An antibody Fv against a Pseudonocardia YdhG-like protein

The starting design was an antibody Fv that sat across strands and loops of a YdhG-like domain-containing protein from Pseudonocardia, using all three heavy-chain CDRs along with CDR-L1 and CDR-L3. The structures and the effects of mutations were all computed, with nothing measured by experiment.

Target sequence: MPATASVDEQLHALLSPEPPAVAELVHRLRAVVRDAHPDLGERVNSGWHGLAFHHPRGGYVVALFPRDGGVNVGFEHGGDLPDPHGRLLGRGRTRDVRVEVGAGPDEEEVVVDYLDLAVDAALDRADHKAAARRR

Starting design: VH: QVQLVQSGAEVKKPGSSVKVSCKASGGTDKYYIIHWVRQAPGQGLEWMGGIFPVFGTTDYNQRFKGRVTITADESTSTAYMELSSLRSEDTAVYYCARSSAILSDDDAEEYWGQGTLVTVSS VL: DIVMTQTPLSLSVTPGQPASISCRSSQSLLDPGFPTDLHWYLQKPGQSPQLLIYFVSNRASGVPDRFSGSGSGTDFTLKISRVEAEDVGVYYCMQLLQSPYTFGQGTKLEIK

Structure prediction before any mutation:
């Protein structure tokens, strides 16, 4: 995908091989992320087959990975996050929340809760790095 | 710690195919990419393609025109690169590299295999 | 394809002296709001490549602080403040912004 294409064009291309319901779920979750945290930048990453979101100061926050009839909502530092809903899957550093086609507002609220935690964690990491540099 | 061990050196005739394996030990994250990079004798590095094994999605350098196929078997933690219709200019060391994560600015981890020499001669 | 051009292609340095390697991309690697996917590798003689610097300026684990990276847009620089014998090898820049991902031609560093 050319680097000069808009995010919308790149996302359309990324989702073209996906079932229509999965593509729609990605668009819904994209809207959820943008509504909750409108200052996040976004980029399609063809190598990871996903849509990534970055905070201008905090860096990487979350990515949406279409897969197998749903979307994996991935958190690279997810192992460091609190898990209030018991929904963080994985081992090591990375965790994801699995959202299936057909998910309703309750699932979106779960995603927002983890997203809020991930943004707070990203900003905390950035603040600690800035403080360490001043020392 | 992740270690990548590749299959041994091969001598091939033009027109044949080669399949190089890359087995990982260690590593618990499921979000990583395996890249394949080659280096002809005395030359620089050339990216051939990659695979995201969790989803099986691949990305190829189109200069190889469909001659390269990259696969992964999660049950054995092994990735494979197959290059078909071999030519003498395909003589090179073939490396696999594992990049963990959708990178943050302080957590990049990347591991390389030892390389596999493929010699194509008549 | 994004072409990565390194200068110089060969560098001979007296131990203890600084070294500087330039990498220029054929189009901007800037992606506003995102880290720049420009990375540096070192391939020591007889070894596999190893990640040295990622996202322009971050040192990989175990890389001494005499290595630093800088730049933006199309112009990037790797600096070694005081070259040591163990720094011998070929240095490559690489972009991961756009497939196919591409390396520079390499810069061979030798000790004089």
């Amino acid at each position: 995908m050319p680097a000069t294409a808009s995010v919308d064009e790149q996302l359309h291309a990324l989702l073209s091989p996906e079932p229509p319901a999965v593509a729609e779920l990605v668009h819904r979750l994209r809207a959820v992320v943008r509504d909750a945290h409108p200052d996040l930048g976004e980029r399609v990453n063809s190598g990871w087959h996903g849509l990534a979101f970055h905070h201008p100061r905090g860096g990487y926050v979350v990515a949406l990975f279409p897969r197998d009839g749903g979307v994996n909502v991935g958190f690279e530092h997810g192992g460091d996050l609190p898990d209030p809903h018991g929904r963080l899957l994985g081992r090591g550093r990375t965790r994801d929340v699995r959202v299936e086609v057909g998910a309703g507002p309750d699932e979106e609220e779960v995603v927002v809760d983890y997203l809020d935690l991930a943004v707070d964690a990203a900003l905390d990491r950035a603040d600690h790095k800035a403080a360490a540099r001043r020392r | 710690q992740v270690q990548l061990v590749q299959s041994g050196a091969e001598v091939k005739k033009p027109g044949s195919s080669v399949k190089v394996s890359c087995k990982a030990s260690g590593g618990t994250d499921k979000y990583y990419i395996i890249h394949w990079v080659r280096q002809a004798p005395g030359q620089g590095l050339e990216w051939m393609g990659g695979i995201f094994p969790v989803f099986g999605t691949t990305d190829y350098n189109q200069r190889f025109k469909g001659r390269v196929t990259i696969t992964a078997d999660e049950s054995t933690s092994t990735a494979y690169m197959e290059l078909s219709s071999l030519r003498s200019e395909d003589t090179a060391v073939y490396y696999c590299a594992r990049s963990s994560a959708i990178l943050s600015d302080d957590d990049a981890e990347e591991y390389w295999g030892q390389g596999t020499l493929v010699t194509v001669s008549s | 394809d994004i072409v990565m051009t390194q200068t110089p292609l060969s560098l001979s340095v007296t131990p203890g002296q600084p070294a500087s390697i330039s990498c220029r991309s054929s189009q901007s690697l800037l992606d506003p709001g995102f880290p720049t996917d420009l990375h540096w590798y070192l391939q020591k003689p007889g070894q596999s490549p190893q990640l040295l610097i990622y996202f322009v300026s971050n040192r990989a684990s175990g890389v001494p602080d005499r290595f630093s990276g800088s730049g933006s847009g199309t112009d990037f620089t790797l600096k070694i403040s005081r070259v040591e014998a163990e720094d011998v090898g070929v240095y490559y820049c690489m972009q991961l912004l756009q497939s196919p991902y591409t390396f520079g031609q390499g810069t061979k560093l030798e000790i004089k």

Binder residues carry H: or L: for the heavy or light chain, target residues have no prefix, and numbering is sequential along each chain.

In CDR-H1, H:D29 hydrogen-bonded to the backbone of R93 and T94, H:K30 formed a salt bridge with D96, and H:Y31 lay against F65 and T94 while hydrogen-bonding to N72 and D96. H:I33, H:F52, H:F55 and H:I102 gathered around the aromatic patch of W48 and F65, and CDR-H3 also reached E76, H77 and R93. On the light-chain side, L:D31 and L:D37 paired with R43, and L:F34 covered the neighboring strand surface.

1. For H:Y31A/F52Y, predicted binding showed a large loss relative to the starting design, which remained the baseline. The mutant could not be placed reliably, so its contacts were unknown. Alanine lacks the ring and hydroxyl that H:Y31 had offered, while tyrosine added a polar group where H:F52 had met W48 and F65. Either could have contributed.

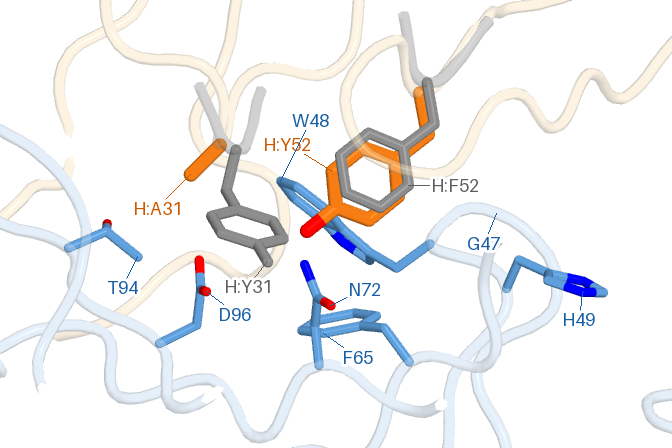
H:Y31A/F52Y laid onto the earlier pose near W48, F65, N72 and D96, with old side chains gray, new ones orange and target residues blue. Here and below, any dashes link polar atoms that lie close in one sampled model; the description keeps to bonds found in a majority of the models.

2. Carrying H:Y31R/D105L, the Fv was predicted to bind more weakly than the baseline, and both mutations were dropped. Again there was no trustworthy pose. H:D105 had only grazed K129, which made replacing the well-connected tyrosine with a flexible cation the likelier cause, though the two were not separated.

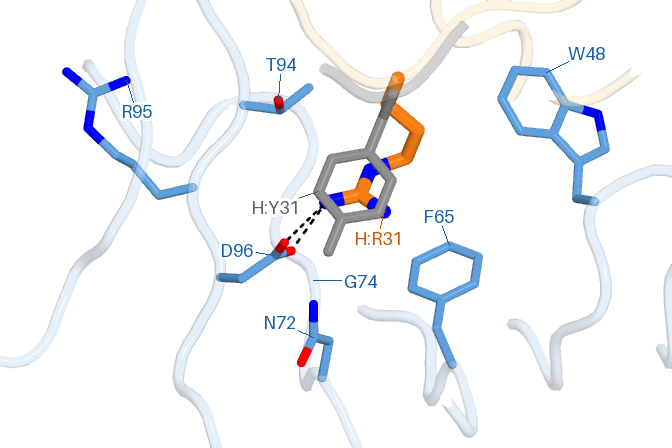
H:Y31R shown with F65, N72, T94 and D96.

3. With H:T28I and L:Q98E, the modelled Fv bound the target more readily and became the baseline. H:T28 had scarcely reached R91 and G92, whereas the larger, nonpolar isoleucine settled against both. L:E98 stayed against A3 but lacked the glutamine's hydrogen bond to its backbone in this model. Better loop packing was a plausible explanation, but neither mutation was tested alone.

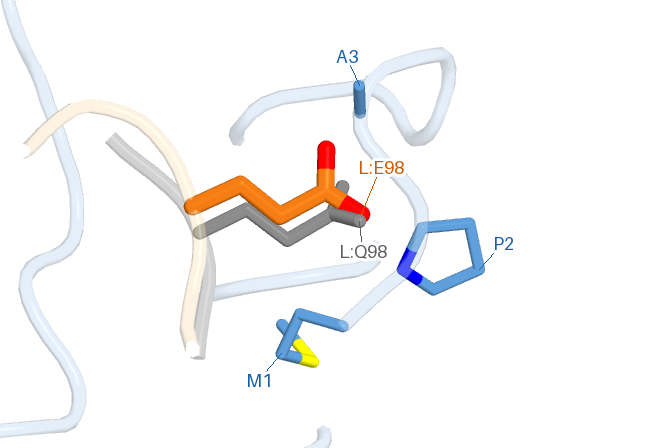
L:Q98E beside target residues M1, P2 and A3.

4. For L:F34H, the computed association was disfavored relative to the baseline, so phenylalanine stayed. Its ring had spanned G41, E42, R43, A52 and H54, but histidine retained only R43 and H54. The backbone hydrogen bond from H:S104 to E76 also disappeared. A smaller, more polar ring apparently covered these strands less well.

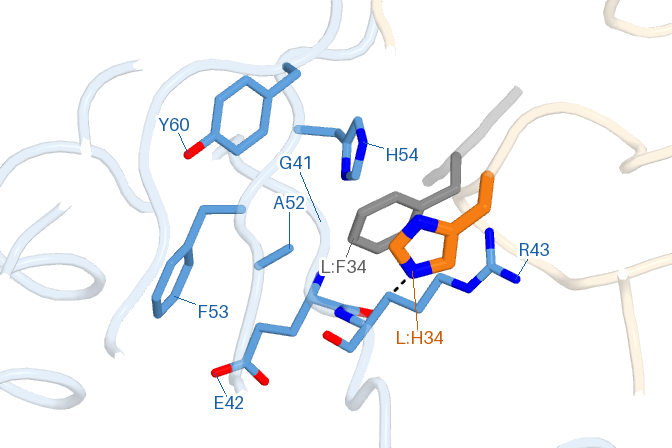
L:F34H with G41, E42, R43, A52 and H54.

5. When the binder took on H:I102S/L103M, its predicted engagement was impaired, and the pair was set aside. H:I102 had touched W48, F65 and E76; serine kept only E76, to which it hydrogen-bonded. H:M103 exchanged the leucine's backbone hydrogen bond to E76 for contact with W48, A52 and Y60, and L:P35 left H54. The new contacts may not have repaid the loss of isoleucine's nonpolar cover.

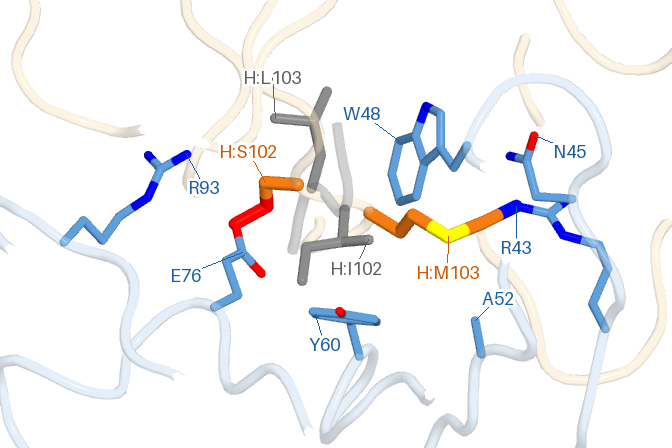
H:I102S/L103M among W48, A52, Y60 and E76.

6. For L:E98R, computed binding came out level with the baseline, and glutamate was kept. Arginine rested against A3 as glutamate had, while H:I102 lost contact with E76. Tolerance of a full charge reversal suggested that charge mattered little at this spot beside the target's N-terminus.

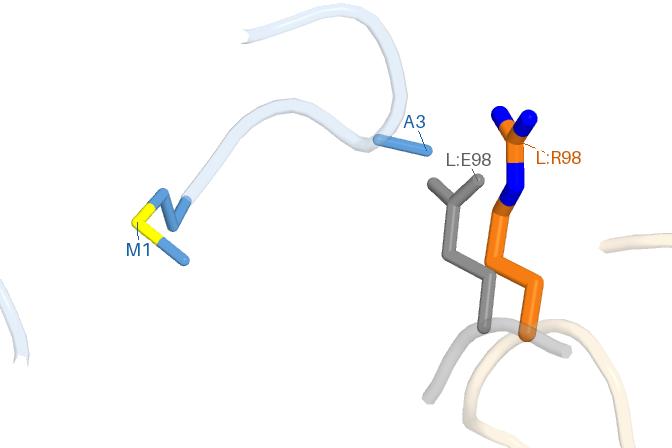
L:E98R next to M1 and A3.

7. Carrying H:L103M alone, the Fv was predicted to bind about as well as the baseline, which stood. The backbone hydrogen bond to E76 gave way to glancing contact with Y60 and E76. H:F55 picked up H49, while packing of H:D29 against R93 and H:D106 against K129 lapsed. This neutral result pointed to H:I102S as the main liability in mutant 5.

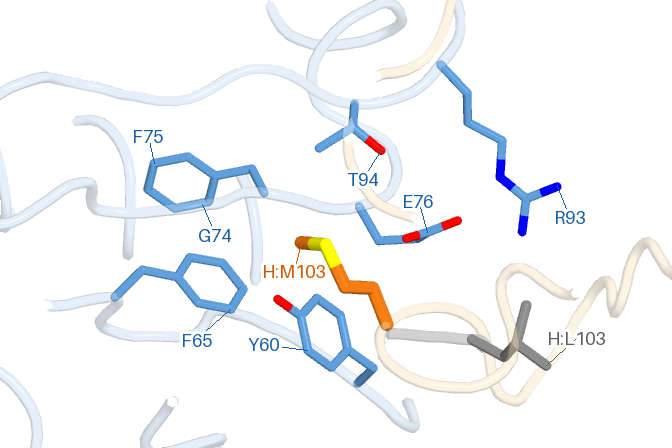
H:L103M with Y60, F65 and E76.

8. With H:S104R, the modelled Fv bound much as before, and the mutation was not retained. Serine's backbone hydrogen bond to E76 was lost, and arginine found no lasting partner. Its neighbors may have compensated: H:D107 formed a salt bridge with K129, and H:D105 hydrogen-bonded to H77, although it also approached the like-charged E76.

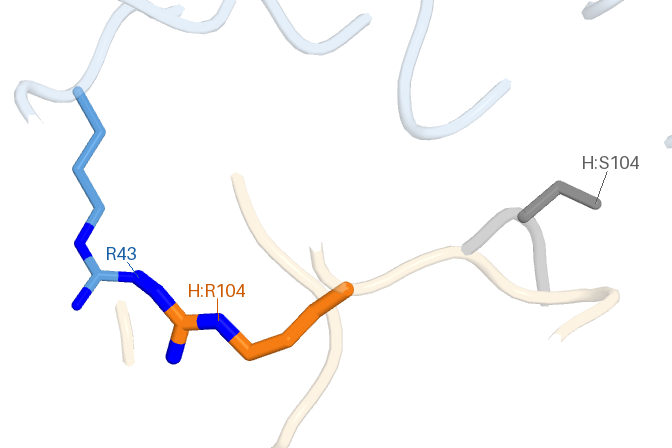
H:S104R with R43, the old binder laid onto the new pose.

9. For L:F34W, the predicted association was favored over the baseline, and tryptophan was carried forward. The indole kept R43, A52 and H54 and added F53, giving up G41 and E42 in this model. Tryptophan thus ranked above phenylalanine, and phenylalanine above histidine, consistent with a strand surface that suits a broad, largely nonpolar ring.

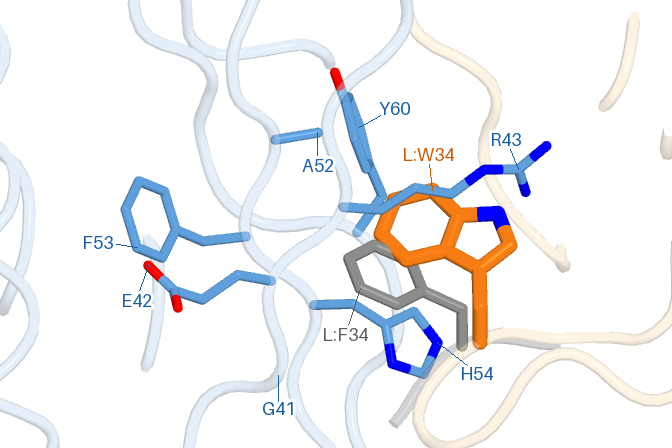
L:F34W with R43, A52, F53 and H54.

10. When the binder took on H:S100Y/A101F, its computed engagement was enhanced, giving a new baseline. Serine had only brushed E76 and R93, but tyrosine lay against both and against T94. H:A101 had offered W48 a backbone hydrogen bond, whereas phenylalanine nestled among N45, W48 and F65. Elsewhere H:F55 reached N72, H:D59 met W48 and L:W34 touched G41, while H:V54 lost a backbone hydrogen bond to R67 and H:T57 left H49. The rings probably filled space the small residues had left open, though their separate shares were unknown.

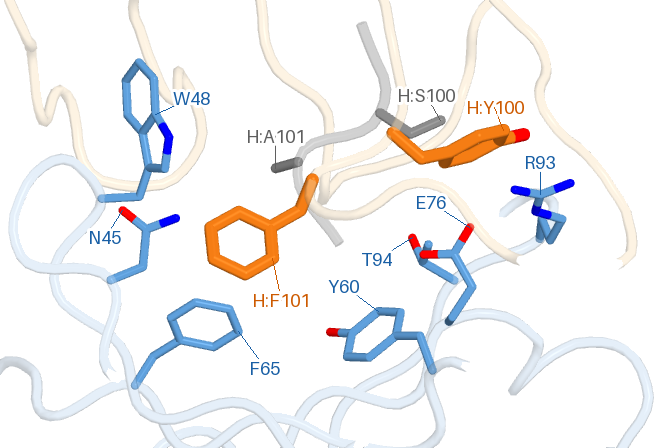
H:S100Y/A101F among N45, W48, F65, E76, R93 and T94.

11. For L:D31L, predicted binding showed a gain over the baseline, and leucine was adopted. A salt bridge to R43 became a packing contact, and the backbones of L:L96 and L:L97 gained hydrogen bonds to that arginine. With L:D37 still supplying a countercharge, R43 may have been better served by a nonpolar neighbor and backbone partners than by another carboxylate, which is costly to strip of water.

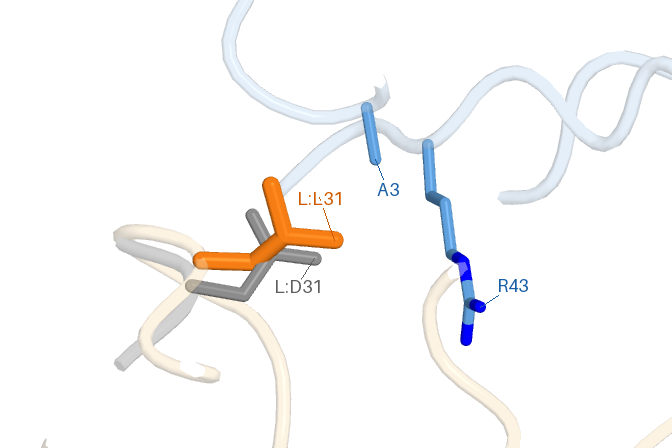
L:D31L with A3 and R43.

12. Carrying L:G33F/P35L, the Fv was predicted to be a far weaker binder than the baseline, and neither mutation was kept. Phenylalanine leaned on G41, which glycine had only skimmed, and leucine preserved proline's contact with H54. However, the pose shifted: H:F55 lost its backbone hydrogen bond to R67 and H:D59 left G47 and W48, as H:I102 and H:L103 moved against W48. Glycine and proline have unusual backbone preferences, so replacing both may have reshaped CDR-L1.

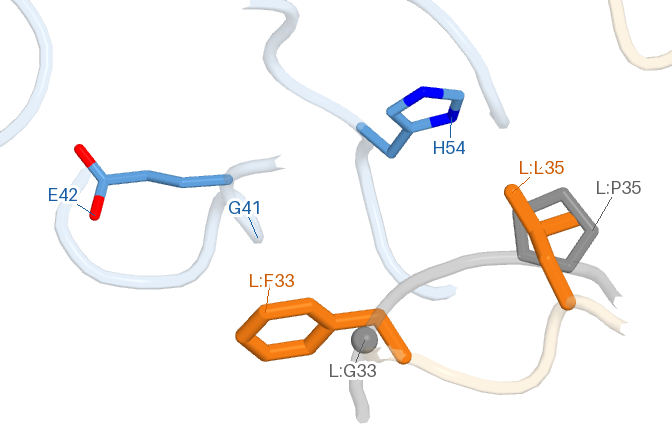
L:G33F/P35L beside G41, E42 and H54.

13. With H:I33F, the modelled Fv bound less readily than the baseline, so isoleucine stayed. The side chain's contact moved from W48 to G47. Although H:I102 gained W48 and H:T57 gained H49, H:D59 lost W48 and H:Y100 came away from R93 and T94. The ring was presumably too bulky to fit without disturbing its neighbors.

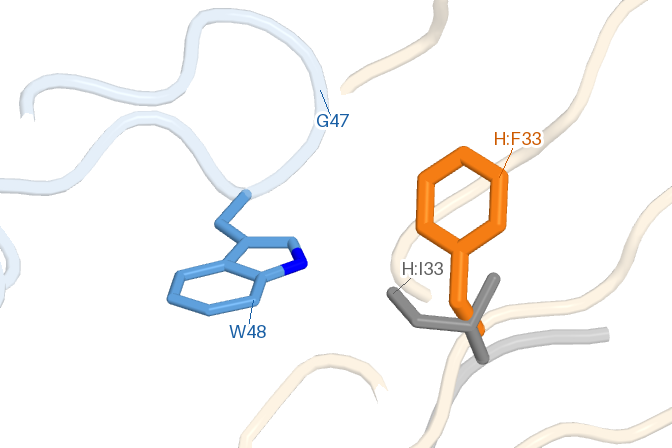
H:I33F next to G47 and W48.

14. For H:Y31S/F101L, the computed association was strongly disfavored, and the baseline held. Serine hydrogen-bonded to E76 and T94, abandoning tyrosine's partners F65, N72 and D96. Leucine made no stable contact where phenylalanine had met N45, W48 and F65. H:I28 also slipped off R91 and G92, and H:K30 came close to the like-charged R93. The loss of either ring could have contributed.

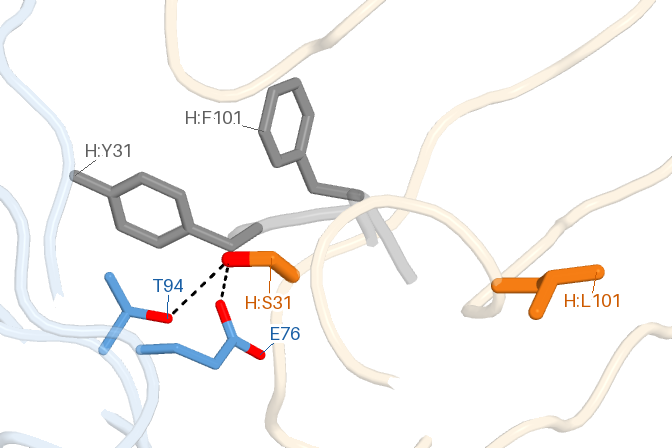
H:Y31S/F101L with E76 and T94, the old binder laid onto the new pose.

15. When the binder took on H:Y31K, its predicted engagement was severely impaired, and tyrosine was retained. Lysine touched only T94, losing F65 and the hydrogen bonds to N72 and D96. H:I28 again left R91 and G92, H:D29 lost its hydrogen bond to the R93 backbone, and H:K30 approached that arginine. This mutant isolated the position and suggested that the tyrosine held much of CDR-H1 in place, a role that a positive charge did not fill despite the nearby D96.

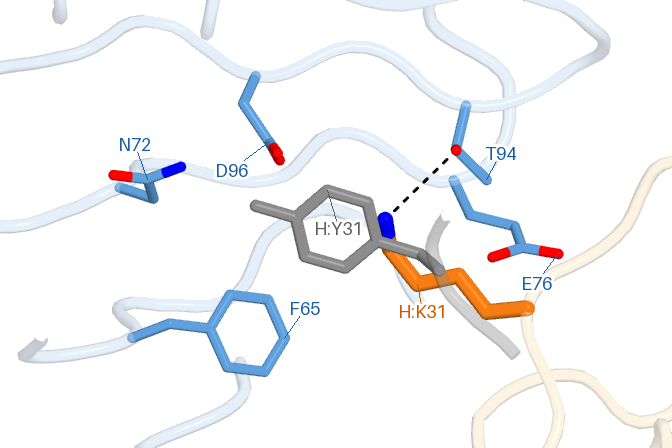
H:Y31K with F65, N72, T94 and D96.

The best design overall was mutant 11, which combined H:T28I/S100Y/A101F with L:D31L/F34W/Q98E. It was predicted to bind far better than the start, and its interface was modelled with confidence.

Final design: VH: QVQLVQSGAEVKKPGSSVKVSCKASGGIDKYYIIHWVRQAPGQGLEWMGGIFPVFGTTDYNQRFKGRVTITADESTSTAYMELSSLRSEDTAVYYCARSYFILSDDDAEEYWGQGTLVTVSS VL: DIVMTQTPLSLSVTPGQPASISCRSSQSLLLPGWPTDLHWYLQKPGQSPQLLIYFVSNRASGVPDRFSGSGSGTDFTLKISRVEAEDVGVYYCMQLLESPYTFGQGTKLEIK

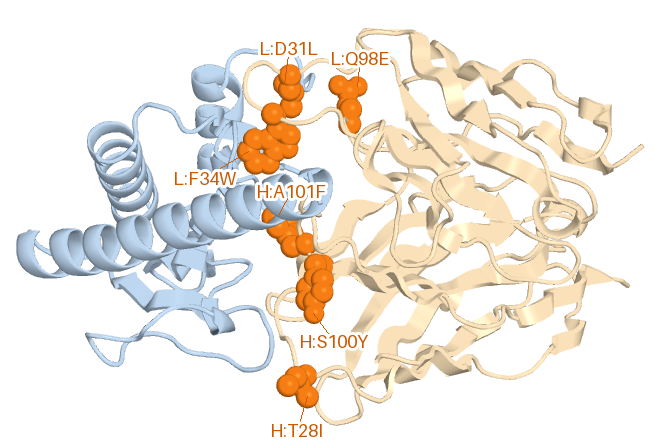
The whole final complex, with the target pale blue, the binder pale orange and side chains that differ from the start as orange spheres.

Taken together, the predictions favored aromatic side chains at a few central sites. The clearest was tyrosine at H:31, lying on F65 and T94 and hydrogen-bonding to N72 and D96; every mutant that replaced it fared worse. They also favored tryptophan at L:34 over the strands bearing R43 and H54, and the pair H:Y100 and H:F101, facing E76 and R93 on one side and W48 and F65 on the other. Aliphatic residues suited H:33 beside W48, probably H:102, and possibly H:28 against R91 and G92. R43 was best accommodated by leucine at L:31, with the L:D37 salt bridge left in place.

The predictions argued against small or positively charged residues at H:31, a bulky ring at H:33, a small polar ring at L:34, probably serine at H:102, and replacing L:G33 and L:P35 together. The single substitutions tried at H:103, H:104 and L:98 made little computed difference, so those positions appeared to offer the most freedom.